Reshaping a minibinder for Cgi121

The starting design is a helical minibinder of 63 residues, and the prediction cannot place it on its target with any confidence. That target is Cgi121, a subunit of the KEOPS complex, from Methanobrevibacter. Every structure and change in binding here is computed, not measured.

Target sequence: MDNIQILGFRATIDSVEETLDKINSIKSDDEIIQLLNSDSIVSKNHIIHGVNQAYLAFERGENLAKDLSVEIVLRCSAQRQISKAFKILGLKEGNMNLCAILINSNDYTEELSSIFTRDDDVLIPDNDKLTEIYKISETELQNMSVEEIIIDRITKLTVDM

Starting binder: MKIEELVEKAFELIKKIAKKNKELGEKFKRAVMNVIQNPEKTDEEIIRILLRIIEKLYKILEQ

Predicted starting complex, target first:
Amino acid sequence: MDNIQILGFRATIDSVEETLDKINSIKSDDEIIQLLNSDSIVSKNHIIHGVNQAYLAFERGENLAKDLSVEIVLRCSAQRQISKAFKILGLKEGNMNLCAILINSNDYTEELSSIFTRDDDVLIPDNDKLTEIYKISETELQNMSVEEIIIDRITKLTVDM
Amino acid sequence: MKIEELVEKAFELIKKIAKKNKELGEKFKRAVMNVIQNPEKTDEEIIRILLRIIEKLYKILEQ
Repeated sequence: MDNIQILGFRATIDSVEETLDKINSIKSDDEIIQLLNSDSIVSKNHIIHGVNQAYLAFERGENLAKDLSVEIVLRCSAQRQISKAFKILGLKEGNMNLCAILINSNDYTEELSSIFTRDDDVLIPDNDKLTEIYKISETELQNMSVEEIIIDRITKLTVDM
Repeated sequence: MKIEELVEKAFELIKKIAKKNKELGEKFKRAVMNVIQNPEKTDEEIIRILLRIIEKLYKILEQ
């Protein structure tokens, strides 16, 4: 993974399928644009770590999923089950806060801004909400920040296999 | 049968189709992604749809 761009947006999603179709029309097939629920993201470091872990998993044959886009969601969500991963980070119909990840891609900020409302403030974490989403215990919080806990869980996905 | 197993099987078959017809492979990839990201579907509904997708993929590969 040579280049990663992380952008924040506010979005109104009428149809997940149509939204994904629009994204596919913007990029070439060898570029990755991954859309995530920003409410479940603690930092850019969280996303960078999860993406790096997904790429390393494919290089080492330790991937949980056969598709890289699915693996990125699994790793970033710290989940082994696809259904749980997408409940945490997947798109929602209606209004949602969105994190767009562009990997080895041209800069599509303008194109994405024509579909969604650019707002990097959606990337500011809500630690109480994240604690609930990731089911972080009081014991864990005594020793680690929310960010450290999530990143540690992502790293441990490979070990606990 | 778990959703994870069905998704993995679908992507395996999709890769085979994409070798012959890249655009058809992408169409099925989008169908799988749309199913697993749908907030209104139960796990049982997701399983049924994935099974139908897999059936269609097998039919295409048999041709």

Problem: Do the binder substitutions Q37M and E40Q compromise binding?

Solution: They don't; predicted binding is far stronger, and both are kept. The binder now has a defined position. M37, on its second helix, rests against target L20, F86 and L91, and their backbones hydrogen-bond at L91. Q40, in the following loop, only grazes target E93. Methionine plausibly suits this hydrophobic patch better than polar glutamine, though neither substitution is tested alone.

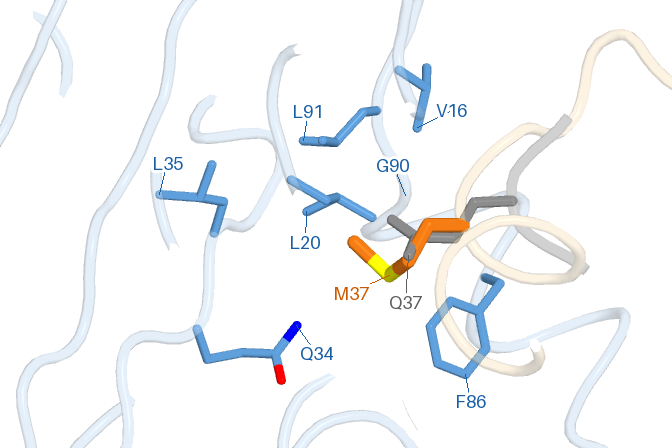
Q37M near target L20, F86 and L91, with the old side chain gray, the new one orange and target residues blue. Throughout, dashed lines are the polar contacts of just the one model drawn; the description keeps to bonds found in a majority of the models.

Problem: What does F11H do to the interaction with the target?

Solution: It loosens the modelled interaction and is dropped. On the first helix, F11 touches target D67 and V70, whereas histidine reaches only D67. Binder E8 and E12 also lose contacts around target A65 and K66. The smaller, more polar ring probably covers this surface less well.

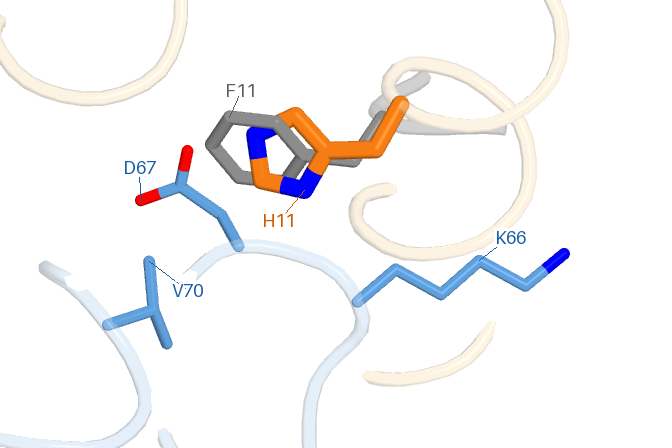
F11H beside target K66, D67 and V70.

Problem: Would the mutant with N34I and M37Y be a stronger or a weaker candidate?

Solution: Neither; it seems equivalent in the prediction, so the best design so far stands. Binder position 34 keeps target E17 but loses L20. Y37 covers the hydrophobic patch and trades the backbone bond with target L91 for hydrogen bonds to target Q34 and the L35 backbone. Binder M33 and I36 gain contacts too, so gains and losses may cancel.

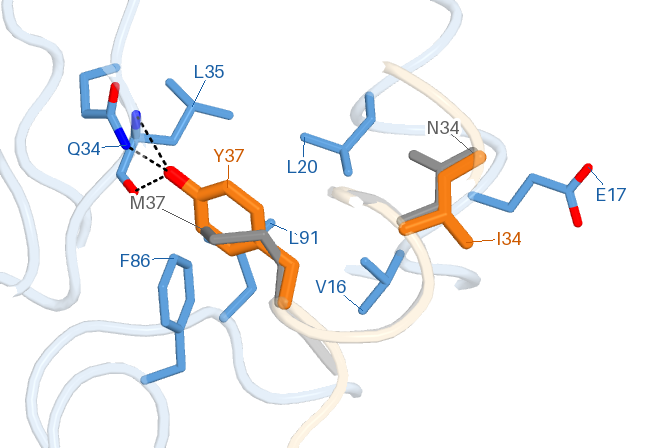
N34I and M37Y among target E17, L20, Q34, L35 and F86.

Problem: Does N34K compromise binding?

Solution: No, it strengthens predicted binding and is carried forward. Like asparagine, the lysine lies against target E17 and L20, but it adds a salt bridge to D21. A long, positive side chain appears well matched to this acidic helix. Binder P39 also picks up target K87.

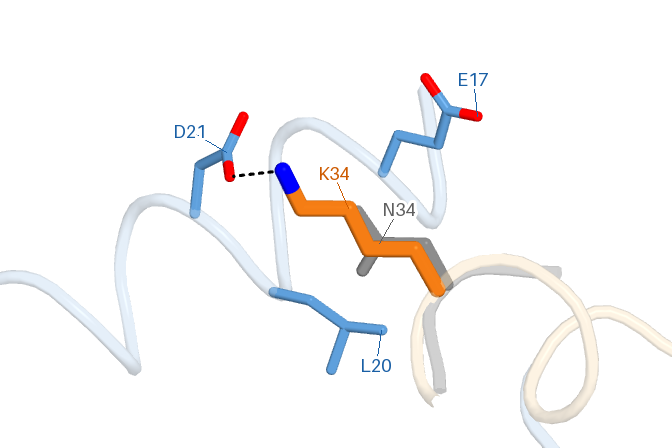
N34K with target E17, L20 and D21.

Problem: How does E4K affect the interaction?

Solution: It greatly loosens the predicted interaction and is discarded. E4, early in the first helix, touches target Q81 and I82 and hydrogen-bonds to S83 and the backbones of I82 and S83. With lysine, the binder can no longer be placed reliably. Lysine cannot accept hydrogen bonds as glutamate does, and nearby target R80 may repel it.

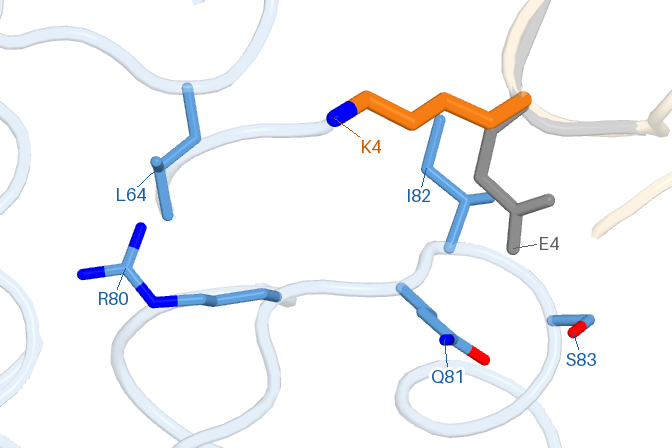
E4K near target R80, Q81, I82 and S83.

Problem: Is the I36L mutant a stronger or a weaker candidate?

Solution: Stronger, the prediction suggests, making it the best design so far. Isoleucine on the second helix meets target F86, while leucine spans both I82 and F86. Binder M37 also gains target G90. Moving the side chain's branch outward seems to improve the hydrophobic fit.

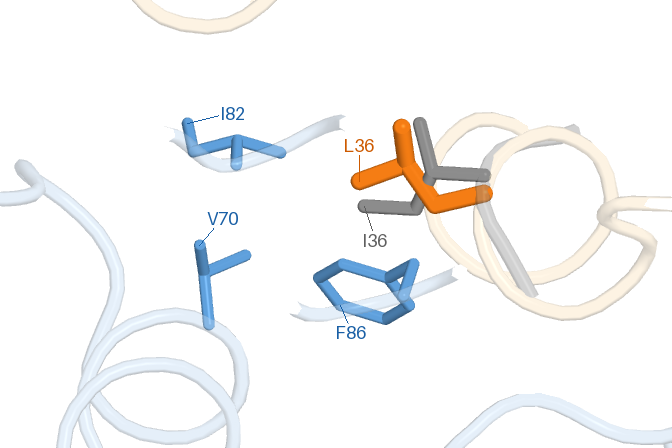
I36L beside target V70, I82 and F86.

Problem: Do E4Y and E12K together compromise binding?

Solution: Yes, computed binding weakens, and neither stays. Tyrosine still touches target I82 and hydrogen-bonds to the L64 backbone, but gives up the bonds to I82 and S83. Binder position 12 remains against target K66, now pairing like charges. Either substitution could be responsible.

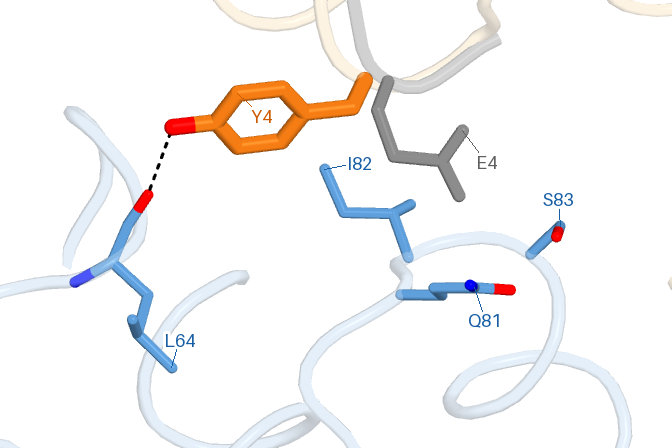
E4Y with target L64, Q81, I82 and S83.

Problem: What does E8S do to the interaction?

Solution: It loosens it in the prediction, so E8 remains. This first-helix glutamate lies along target K66, which serine scarcely reaches, and binder E4 loses a hydrogen bond to target S83. Glutamate's length, and perhaps its charge, may help beside that lysine.

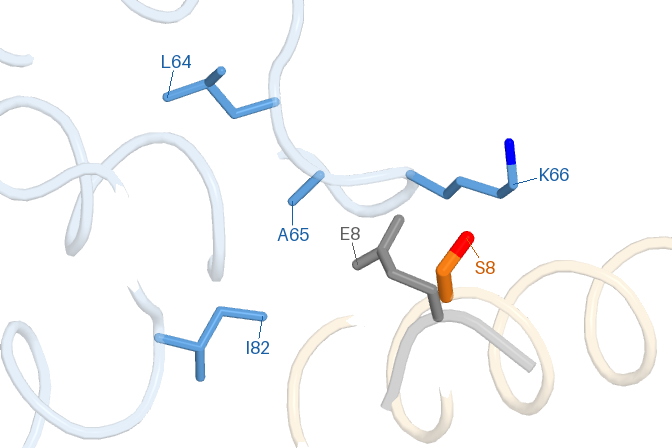
E8S near target L64, A65 and K66.

Problem: Would E8D with M37Q make a stronger or a weaker candidate?

Solution: Weaker, by prediction, and the pair is set aside. D8 still meets target K66, though binder E4 again loses a bond to target S83. Q37 retains target L20, F86 and L91 and hydrogen-bonds to the L35 and L91 backbones, but loses G90. Burying a polar amide may cost more than those bonds return, and the shorter acid could contribute as well.

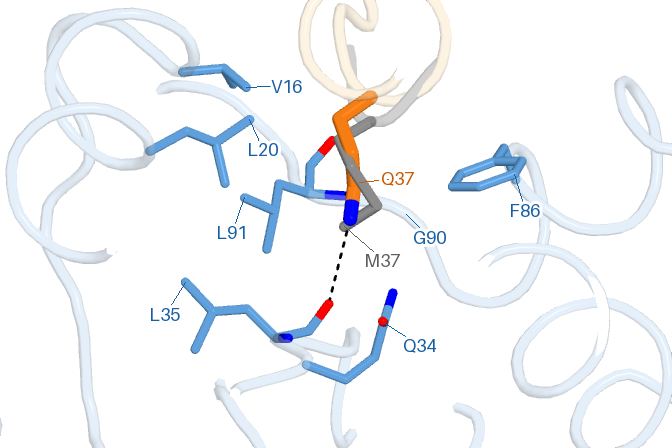
M37Q among target L20, L35, F86, G90 and L91.

Problem: Is binding compromised by E8F plus K34H?

Solution: Yes, predicted binding falls sharply, and both are dropped. F8 touches target K66 but offers it no opposite charge. H34 stays against target E17 and L20, with a hydrogen bond to D21 replacing the salt bridge. Lost charge attraction at either site is a plausible cause.

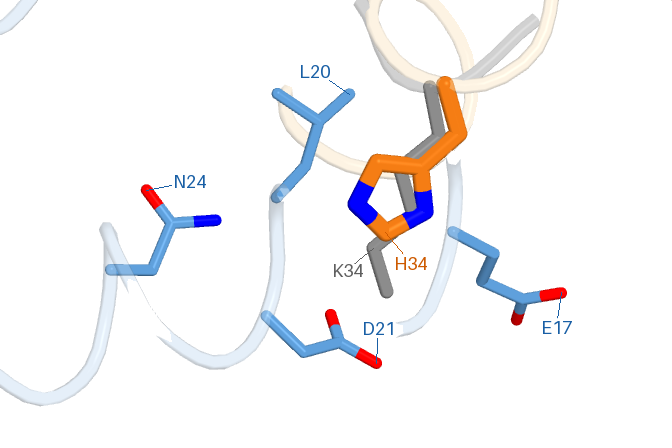
K34H beside target E17, L20, D21 and N24.

Problem: What do F11M and M37G do to the interaction?

Solution: They loosen the modelled interaction drastically, and neither is kept. Previously, F11 covers target D67 and V70, and M37 covers target L20, F86, G90 and L91. Now no dependable placement emerges. Removing a ring from one helix and a whole side chain from the other probably leaves too little hydrophobic contact.

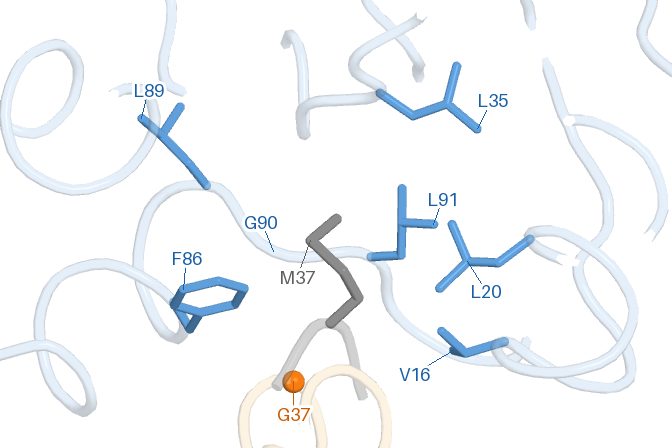
M37G with target L20, F86, G90 and L91.

Problem: Is the Q40L mutant a stronger or a weaker candidate?

Solution: Weaker, it seems from the prediction, so Q40 stays. In the best design so far, this loop glutamine leans on target K92, while leucine meets E93 instead. These charged neighbors may favor a polar partner.

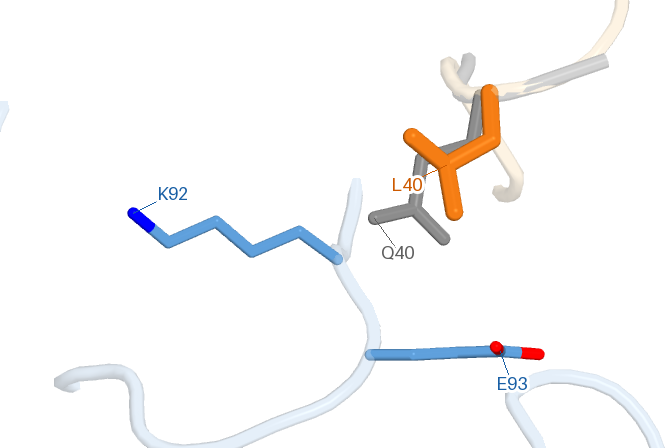
Q40L next to target K92 and E93.

Problem: Does N38F compromise binding?

Solution: No, predicted binding is intact, but with no clear gain the substitution is not adopted. Phenylalanine keeps this loop position's contact with target V16 and adds E93, while binder P39 exchanges target L91 for F86. The extra bulk seems to do little beyond rearranging contacts.

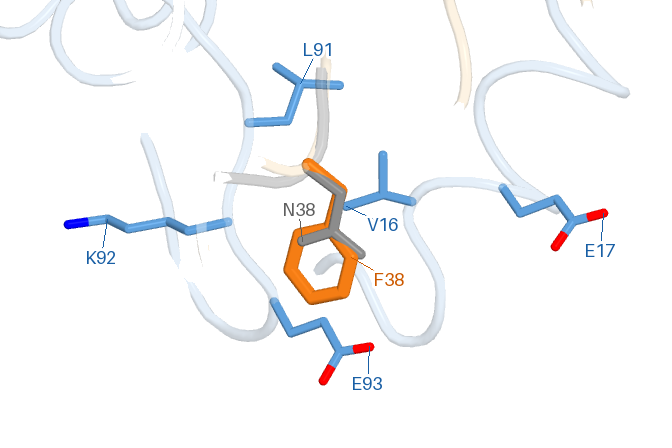
N38F near target V16, L91 and E93.

Problem: How do K34H and L36V affect the interaction?

Solution: They loosen it greatly in the prediction and are discarded. Histidine again turns the salt bridge with target D21 into a hydrogen bond. The shorter valine keeps target F86 but misses I82, and binder R30 loses its salt bridge to target D29. Both mutants containing K34H fare badly, which casts suspicion on it without isolating its effect.

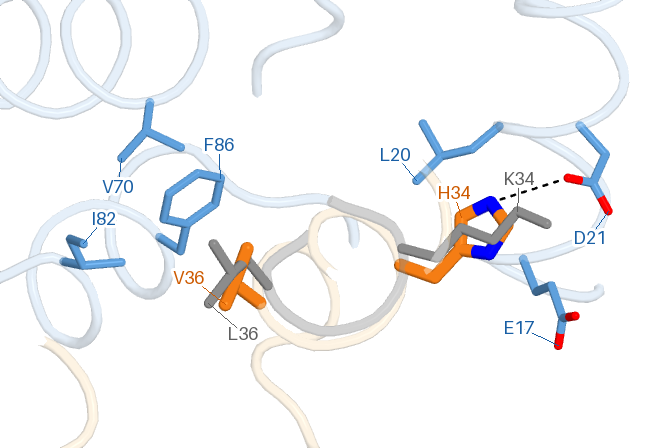
K34H and L36V with target L20, D21, I82 and F86.

Problem: Would the F11D mutant be a stronger or a weaker candidate?

Solution: Far weaker, as computed, so F11 remains. Aspartate leaves target D67 and V70 for K66, and binder E12 loses its own contact with that lysine. A negative charge may be unwelcome near target D67, but the histidine result suggests that losing the large hydrophobic ring matters too.

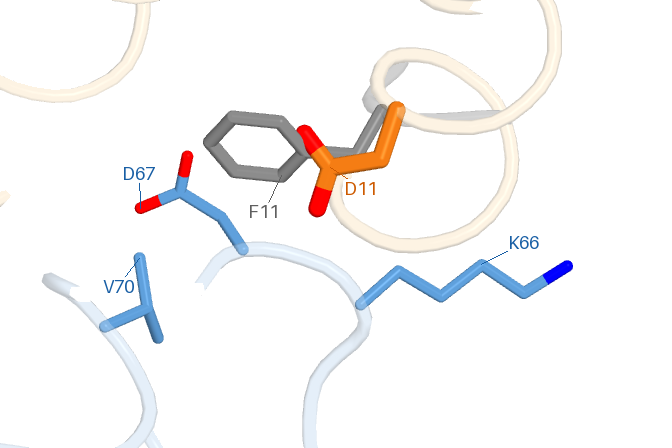
F11D beside target K66, D67 and V70.

Problem: Do E4N and P39G compromise binding?

Solution: They don't; they strengthen predicted binding, and both are kept. N4 gives up target Q81 and S83 but stays against I82 and hydrogen-bonds to the R80 and I82 backbones. G39 trades proline's contacts with target K87, G90 and L91 for a hydrogen bond between its backbone and that of L91, something glycine's flexibility and free NH may allow. Binder I3 gains target I82, while M37 loses target G90. The benefit cannot be assigned to either substitution alone.

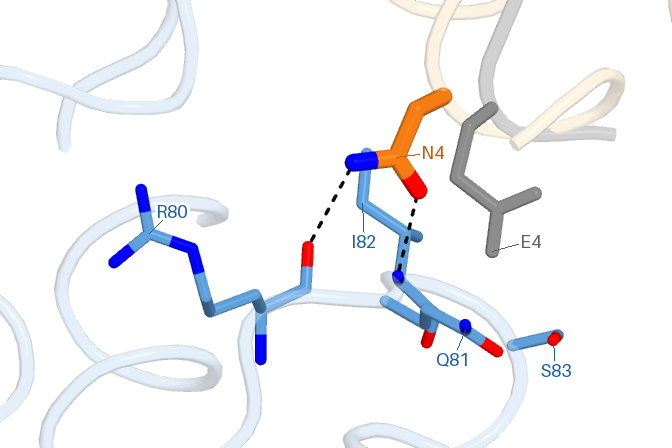
E4N near target R80, Q81, I82 and S83.

That mutant is the best design overall. It carries E4N, N34K, I36L, Q37M, P39G and E40Q, has a confidently modelled interface, and is predicted to bind far better than the start.

Final sequence: MKINELVEKAFELIKKIAKKNKELGEKFKRAVMKVLMNGQKTDEEIIRILLRIIEKLYKILEQ

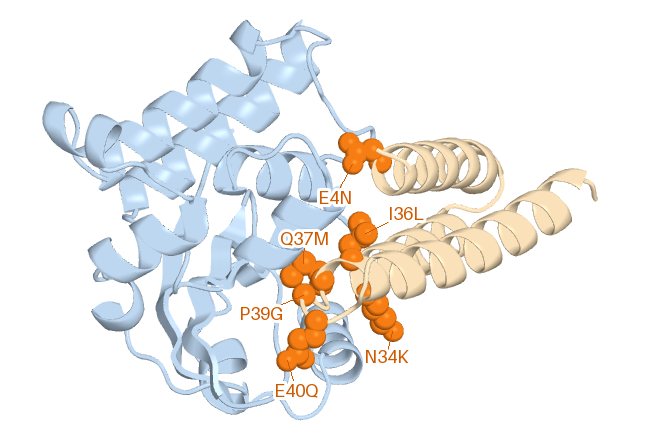
The final complex, with the target pale blue, the binder pale orange and side chains that differ from the start as orange spheres.

The predictions favor a binder with a hydrophobic center: methionine at 37 against target L20, F86 and L91, leucine at 36 across target I82 and F86, and phenylalanine at 11 over target D67 and V70. Tyrosine at 37 is tolerated, at least alongside N34I. Around that center, they favor lysine at 34 for target D21, glutamate at 8 beside target K66, and a hydrogen-bond acceptor such as asparagine or glutamate at 4 for the target backbone at I82. In the binder's loop, the preferred design has glycine at 39 and polar glutamine at 40, while a larger residue at 38 brings no clear benefit.

The predictions argue against smaller, polar residues at 11, lysine at 4, serine at 8 and leucine at 40. With less certainty, because these come in pairs, they also discourage glycine or glutamine at 37, valine at 36 and histidine in place of the charged lysine at 34.